The surface covered by this binder lay on the bacterial peptide methionine sulfoxide reductase MsrA. It combined a largely nonpolar patch, formed by helices and their neighbouring loops, with several acidic side chains. The binder was a 68-residue miniprotein that presented two helices to it.

Target sequence: MSRTDSTTLGGGCFWCLEAVFEMVPGVTGVKSGYTGGSVVNPSYNQVCGGSTGHAEVVQIDFDAGVVKFRELLEIFFVVHDPTTLNRQGNDVGTQYRSAIFHHTDGQRETALDLIRGLDKDGPWVDPIVTEVAPLEALLSGGRVS

Starting binder sequence: GMSPEERRERRRRRLELRRAKIRRALRKRRELLERPEELSEAEIVVTKIIVPGLERMLRETERQLRAL

A model of the two together, with the target as the first chain:
């Protein structure tokens, strides 16, 4: 029986995201990486320079019987600014964008429903600009191709 | 365009609105913690992470209002 699930989230500096999610009961692993860009097999220098369109992300493995994907998203939205296109605070660039890279159609639907609810009744005045897209490939945070 | 005074007043109104929305979100989350027996262990921890996050957002908003 598989209750193990994973999701991939971008919200600026991935070290900050990693620290938060490691505290959550049911989270069994957190690793930093890059995804969502158009450059195939990018070099290390290309990824670090921000020229590939990839976002800085954390990939979170979790026990869905203990913590729900929606709860992870609720944490995600309060630990970064989801209303600034292609930036997070002083970090400007597409690599710092707010993004949810879903692993399943169910995650996609949950993310869109939550965003609709937060746009209506959440703590932000500006619209949420978080990208919602399928995960295709994760590039390791420290790995060279 | 808009004068410096008009820009400052527009920014004040936006920050006041943001403050109100954060306070409402905090109230909802704090109300969950008033009945912790109705929450799972994970829900309690998730809420205890979210509340300080909203509190940080509130403090930053209040700091920006004071700087106007």
């Amino acid at each position: 029986m598989s209750r193990t699930d994973s999701t991939t989230l971008g919200g600026g500096c991935f070290w900050c995201l990693e620290a938060v999610f490691e505290m959550v009961p049911g989270v069994t692993g957190v690793k930093s990486g890059y995804t969502g860009g158009s450059v195939v097999n990018p070099s290390y220098n290309q990824v670090c320079g921000g020229s590939t369109g990839h976002a800085e992300v954390v990939q979170i493995d979790f026990d869905a019987g203990v913590v729900k994907f929606r709860e992870l998203l609720e944490i995600f939205f309060v630990v970064h600014d989801p209303t600034t296109l292609n930036r997070q605070g002083n970090d400007v660039g597409t690599q710092y964008r707010s993004a949810i890279f879903h692993h399943t159609d169910g995650q996609r639907e949950t993310a869109l429903d939550l965003i609709r609810g937060l746009d209506k009744d959440g703590p932000w005045v500006d619209p949420i600009v978080t990208e919602v897209a399928p995960l295709e490939a994760l590039l390791s945070g420290g790995r060279v191709s | 365009g808009m004068s410096p005074e008009e820009r400052r007043e527009r920014r004040r109104r936006r920050l006041e609105l943001r403050r109100a929305k954060i306070r409402r979100a905090l109230r909802k989350r704090r109300e969950l913690l008033e009945r912790p027996e109705e929450l799972s262990e994970a829900e309690i921890v998730v809420t205890k992470i979210i509340v300080p996050g909203l509190e940080r957002m509130l403090r930053e908003t209040e700091r920006q209002l004071r700087a106007l």

All structures and changes in binding described here were predicted by computation, and none was measured.

In the starting model, the binder's first helix rested Leu17 and Lys21 on the target loop running from Pro123 to Val125, while its Arg14, Arg24 and Arg29 formed salt bridges with the target's Asp126, Asp121 and Glu74, respectively. The second helix laid a row of nonpolar side chains across the target's Met23, Pro25, Ile75, Val78 and their neighbours. Each mutant was built on the best design so far, called the reference, and compared with it. Changes always refer to binder residues.

Arg18→Tyr gave a binder likely looser than the reference. The arginine had only grazed the target's Pro123 and Val125, whereas the tyrosine packed against both and against Trp124, and the binder's Ile22 also reached Pro123. These added contacts did not account for the loss, and the starting design remained the reference.

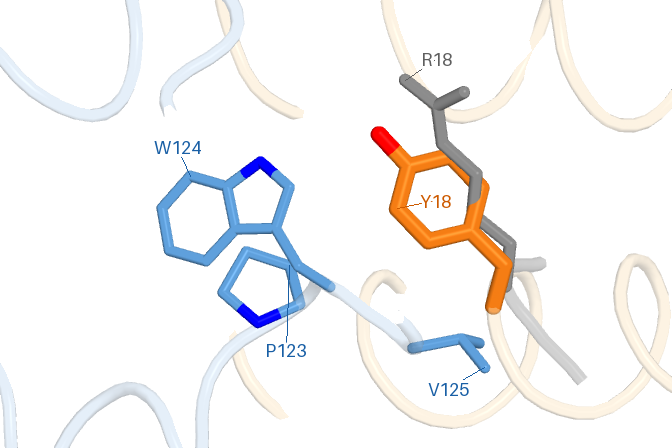
Arg18→Tyr beside Pro123, Trp124 and Val125, with the old side chain in gray, the new one in orange and target residues in blue. Dashes in these pictures mark polar contacts in a single prediction; the text counts only contacts that most of the models share.

The Arg24→Asn/Ile50→Leu mutant was predicted to bind worse and was dropped. Asparagine, short and neutral, lost the salt bridge to the target's Asp121, while leucine kept isoleucine's partners, Glu74, Ile75 and Val78. The binder's first helix gained some loop contacts, but its Leu54 left Pro123. Either the missing charge or the altered branching could have been responsible.

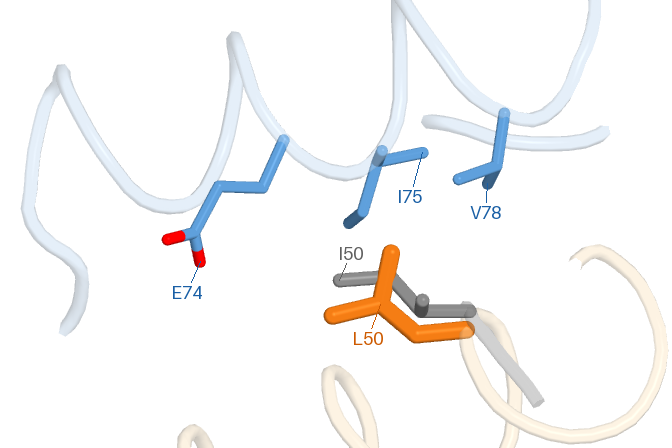
Ile50→Leu with the target's Glu74, Ile75 and Val78.

Arg18→Phe, compared with the reference, produced much looser predicted binding. Where arginine had lightly touched the target loop, no contacts could be assigned to phenylalanine because the mutant could not be placed reliably. Together with the tyrosine result, this suggested that a rigid aromatic ring suited the position poorly.

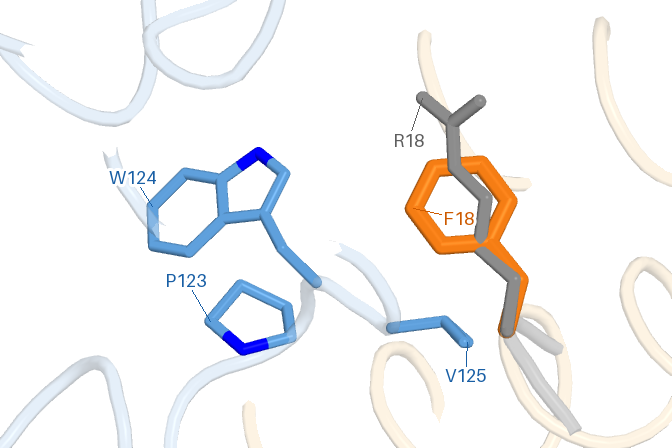
Arg18→Phe laid onto the earlier design's pose, near the target's Pro123, Trp124 and Val125.

With Arg24→Tyr, the binder was likely looser than the reference. Tyrosine found no lasting partner to replace the salt bridge with the target's Asp121, although the binder's Lys21 gained packing on Gly122 and a hydrogen bond to the Trp124 backbone. Both mutants lacking Arg24 had fared worse, consistent with a useful charge pair at this stage.

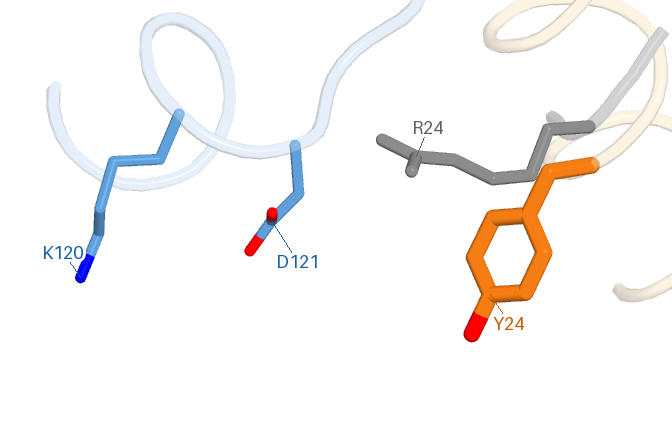
Arg24→Tyr near the target's Lys120 and Asp121.

The Leu32→Ala mutant brought neither gain nor loss in predicted binding and was not kept. Neither side chain made steady contact with the target, so trimming this first-helix position removed nothing from the interface. The binder's Arg14, Lys21 and Ile22 picked up loop contacts without evident benefit.

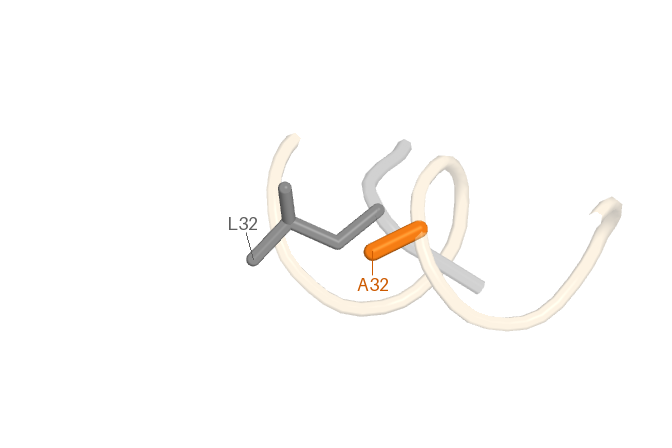
Leu32→Ala, with no target residue close enough to be drawn.

Arg14→Leu/Val46→Leu produced far weaker predicted binding than the reference, with no dependable pose. Arg14 had paired with the target's Asp126, and Val46 had packed against Glu71 and Ile75. The mutant removed a charge from one helix and lengthened a packed side chain on the other, and the two effects could not be separated.

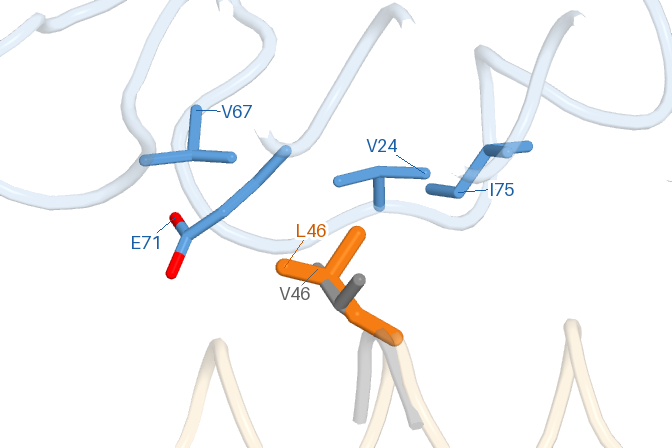
Val46→Leu among the target's Val24, Val67, Glu71 and Ile75.

Leu54→Ile left the binder likely looser than the reference. On the second helix, leucine had packed against both Val78 and Pro123 of the target, but isoleucine only brushed Val78. Isoleucine branches closer to the backbone and probably filled this space less well. New contacts from the binder's Ile22 and Met57 did not compensate.

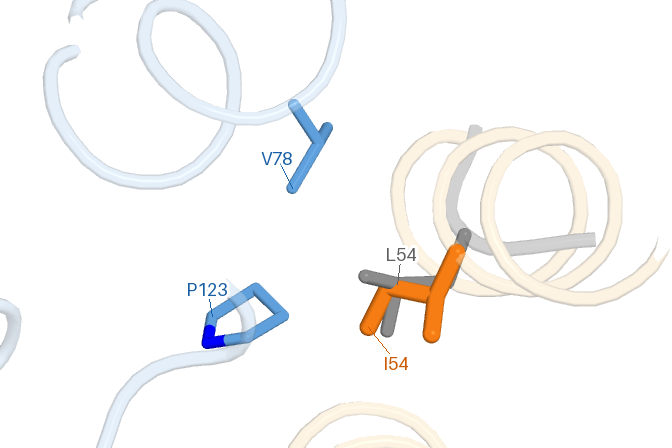
Leu54→Ile beside the target's Val78 and Pro123.

The Ala25→Met mutant was predicted to bind better and became the reference. Alanine had scarcely reached the target's Pro123, whereas the long, flexible methionine packed on it, plausibly covering more of the nonpolar ring. The binder's Ile22 also met Pro123, Arg18 hydrogen-bonded to that proline's backbone, and Arg14 packed on Val125, although Leu54 lost its Pro123 contact.

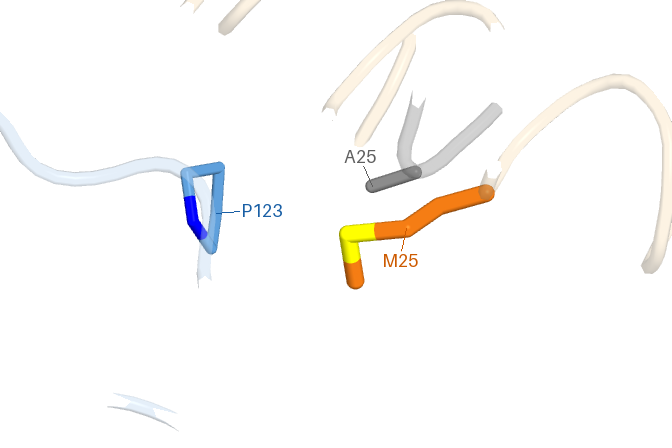
Ala25→Met next to the target's Pro123.

Arg18→Phe, made this time on the Met25 reference, produced much looser predicted binding. Here arginine had both packed on the target's Pro123 and donated a hydrogen bond to its backbone, which a phenylalanine side chain cannot do. Again no reliable pose emerged. Since the same change had done as badly before that bond appeared, its loss was unlikely to be the whole explanation.

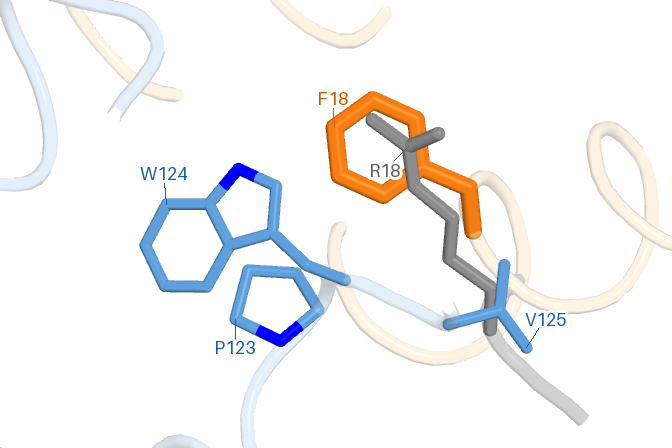
Arg18→Phe on the Met25 design, with the target's Pro123, Trp124 and Val125.

Glu41→Ser gave a binder likely looser than the reference. Near the start of the second helix, glutamate had packed against the target's Pro25, which serine hardly reached. A charged residue can also contribute through its carbon stem, and shortening that stem may have been the cost here.

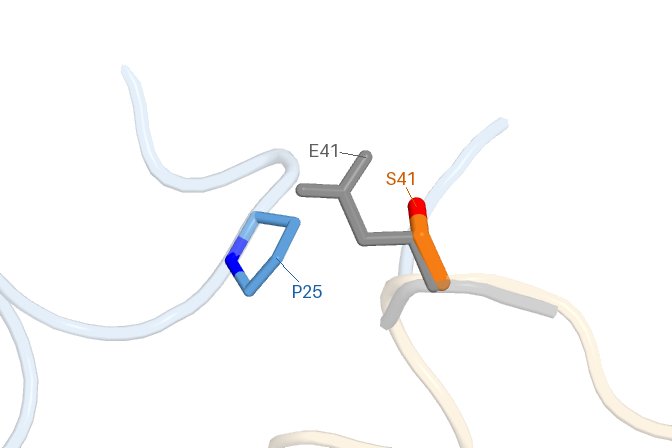
Glu41→Ser beside the target's Pro25.

The Glu43→Tyr/Ile50→Tyr mutant was predicted to bind far worse and was discarded. It removed an acid from the vicinity of the target's like-charged Glu71, but also put a large ring where isoleucine had fitted against Glu74, Ile75 and Val78. No trustworthy pose was found. Crowding at position 50 was plausible, though neither tyrosine was tested alone.

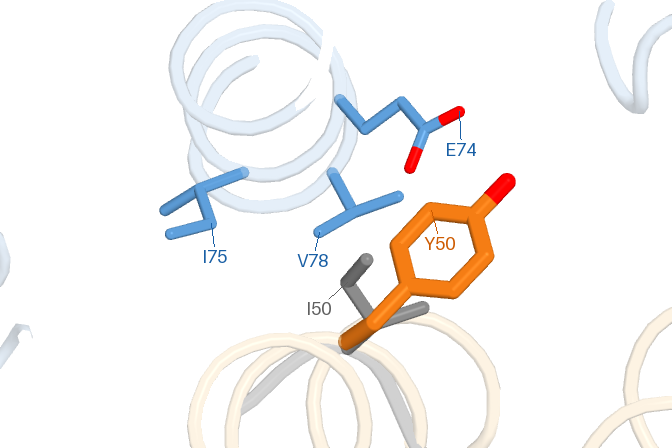
Ile50→Tyr with the target's Glu74, Ile75 and Val78.

Val45→Ala produced predicted binding about equal to that of the reference. Alanine still packed on the target's Pro25, so a single methyl group apparently sufficed for this contact. Valine was retained.

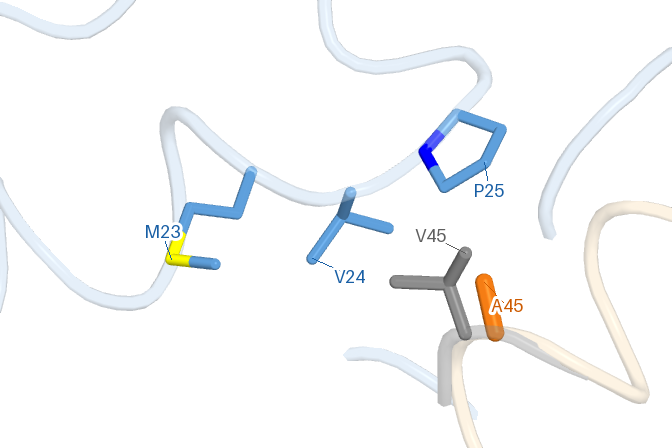
Val45→Ala near the target's Met23, Val24 and Pro25.

With Ile22→Thr/Gly53→Phe, the binder was likely tighter, and this mutant became the reference. Threonine kept isoleucine's contact with the target's Pro123. Glycine, having no side chain, had barely met Val78, whereas phenylalanine packed on Val78 and Val79. The binder's Lys21 gained a hydrogen bond to the Trp124 backbone, while Arg18 lost its bond to Pro123 and Leu54 left Val78. Filling a nonpolar gap was the most natural explanation, but the pairing prevented crediting phenylalanine alone.

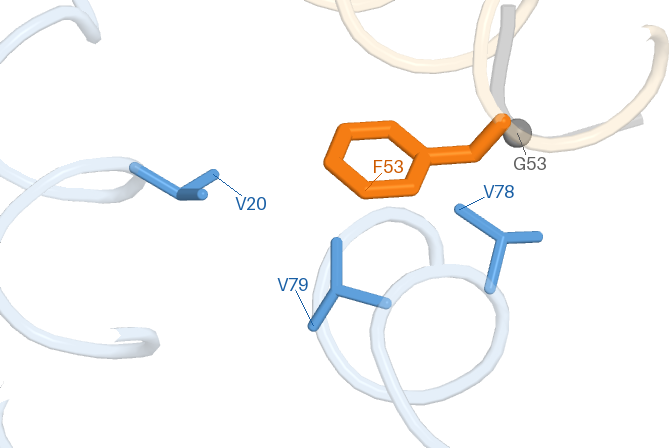
Gly53→Phe with the target's Val20, Val78 and Val79.

The Leu17→Pro/Glu41→Trp mutant was predicted to bind far worse and was rejected. Tryptophan packed on the target's Pro25, which glutamate only skimmed in this reference, but proline lost leucine's contact with Val125. The binder's Ala42 also left Val67, and Met57 left Trp124. Proline lacks the backbone NH needed for helical hydrogen bonding and may have distorted the first helix, although the tryptophan could have shared the blame.

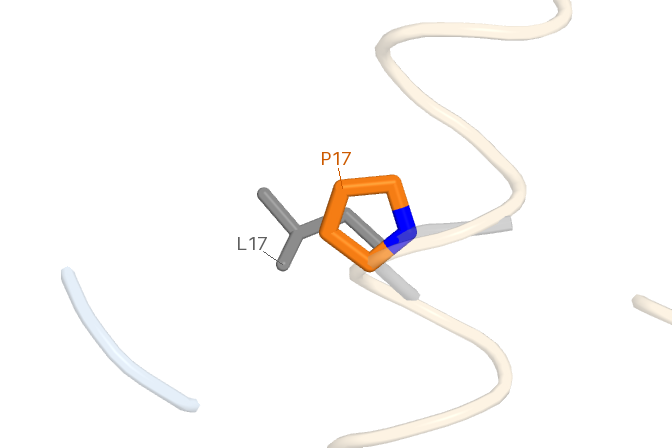
Leu17→Pro, with the old binder laid onto the new pose and no target residue close enough to be drawn.

Arg18→Val/Ala42→Phe produced much weaker predicted binding than the reference and could not be positioned with confidence. Arg18 had been only marginally in contact, while the small Ala42 had sat against the target's Val66 and Val67. There may have been no room for a ring there, but position 18 had also proved sensitive, so the cause remained open.

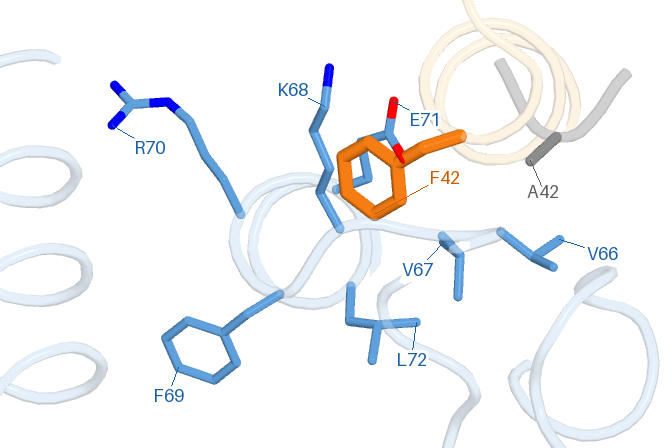
Ala42→Phe laid onto the earlier design's pose, beside the target's stretch from Val66 to Leu72.

Ile50→Ala made the binder likely far looser than the reference, leaving no credible pose. Isoleucine had spanned the target's Glu74, Ile75 and Val78, and alanine presumably left a hollow in the middle of the interface. This single change gave the clearest evidence that position 50 needed a substantial side chain.

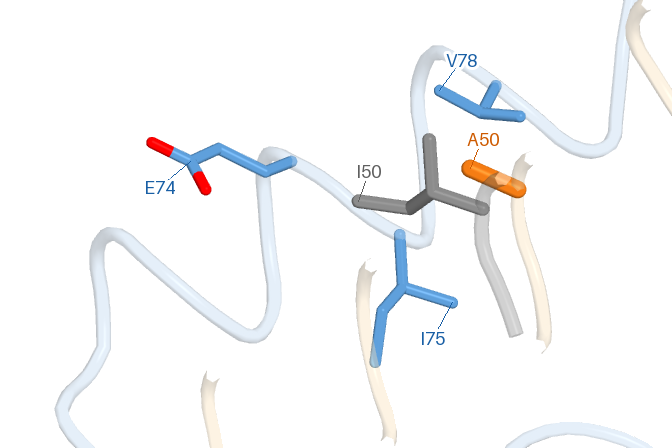
Ile50→Ala facing the target's Glu74, Ile75 and Val78.

The Pro52→Phe mutant was predicted to bind better and was carried forward as the reference. Neither residue made steady contact with the target, so the effect appeared indirect. The binder's Phe53 now reached the target's Val20, Leu54 regained Val78, and Ala42 exchanged Val67 for Pro25. Removing a proline from within the second helix may have let that helix settle more closely onto the target.

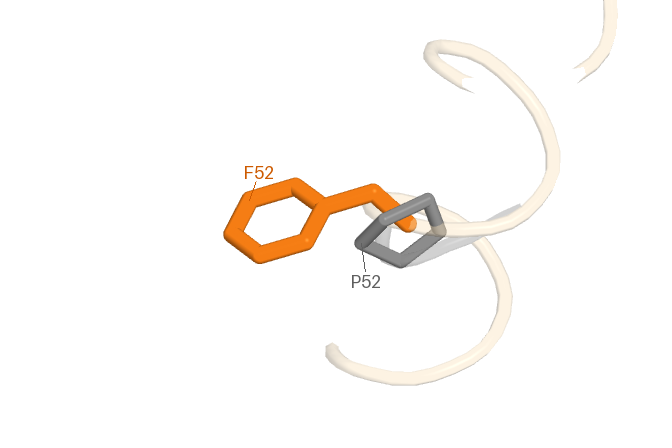
Pro52→Phe, with no target residue near enough to be drawn.

Glu43→Gln, compared with the reference, produced roughly equivalent predicted binding. Glutamate had lain close to the target's Glu71, and the neutral amide replaced this like-charge pairing with a hydrogen bond. The better-looking chemistry brought no clear gain, perhaps because water already screened the repulsion, and Glu43 stayed.

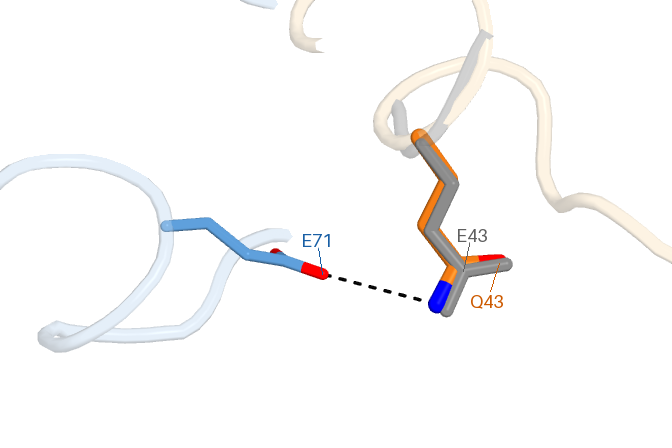
Glu43→Gln next to the target's Glu71.

Arg18→Glu/Thr22→Val gave a binder likely on par with the reference and was not adopted. Glutamate grazed the target's Pro123 and Val125 as arginine had, and valine packed on Pro123 like threonine. The binder's Arg14 lost its packing on Val125, and Lys21 its packing on Gly122. Unless the changes offset each other, position 18 did not require a positive charge, nor position 22 a hydroxyl group.

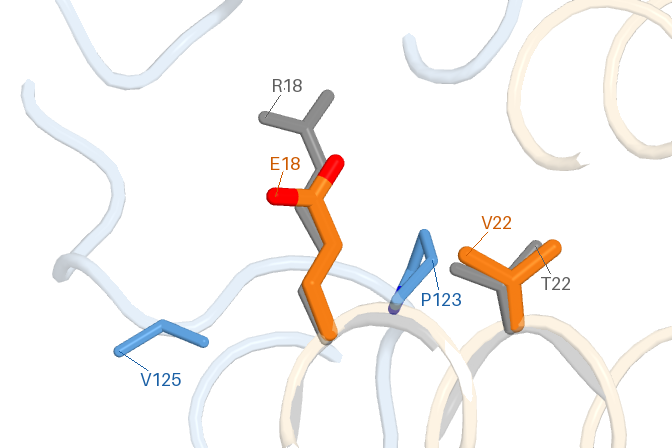
Arg18→Glu/Thr22→Val beside the target's Pro123 and Val125.

The best design overall therefore carried Ile22→Thr/Ala25→Met/Pro52→Phe/Gly53→Phe. It was predicted to bind far better than the starting design, with a confidently modelled interface.

Final binder sequence: GMSPEERRERRRRRLELRRAKTRRMLRKRRELLERPEELSEAEIVVTKIIVFFLERMLRETERQLRAL

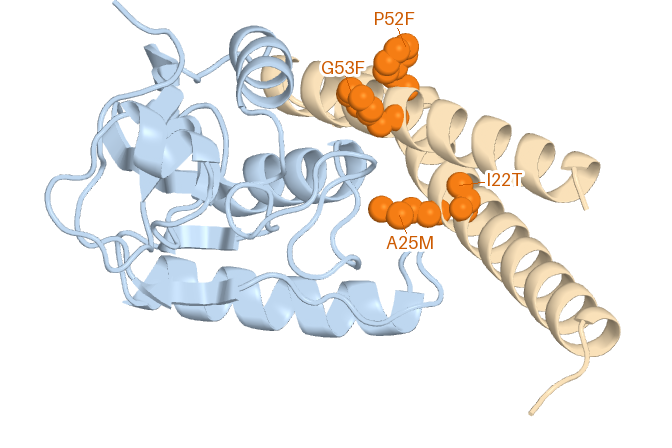
The final complex, with the target in pale blue, the binder in pale orange and the side chains that differ from the start as orange spheres.

For this target, the predictions favored a continuous nonpolar face on the binder's second helix. Val46, Ile49 and Ile50 covered the target's Ile75, with isoleucine the best residue tried at position 50. The large ring of Phe53 lay against Val20, Val78 and Val79, leucine was preferred to isoleucine at position 54, and Met57 met Pro123 and Trp124. Near the target's Pro25, small residues served at positions 42 and 45, while glutamate did better than serine at 41. Position 52 did better with phenylalanine than with proline, despite making no steady contact.

On the binder's first helix, the predictions favored a long nonpolar side chain at position 25 against the target's Pro123, alongside Leu17, Lys21 and Thr22 on the same loop. Arg14 and Arg29 supplied positive charges for the target's Asp126 and Glu74. Arg24 also seemed worth keeping, although its salt bridge was absent from the final model, and position 18 appeared to accept a flexible side chain of either charge.

The predictions argued against aromatic rings at position 18 and against shrinking Ile50. Less certainly, since these changes came in pairs, they discouraged proline at position 17, loss of the charge at 14, and extra bulk at 42, 46 or 50.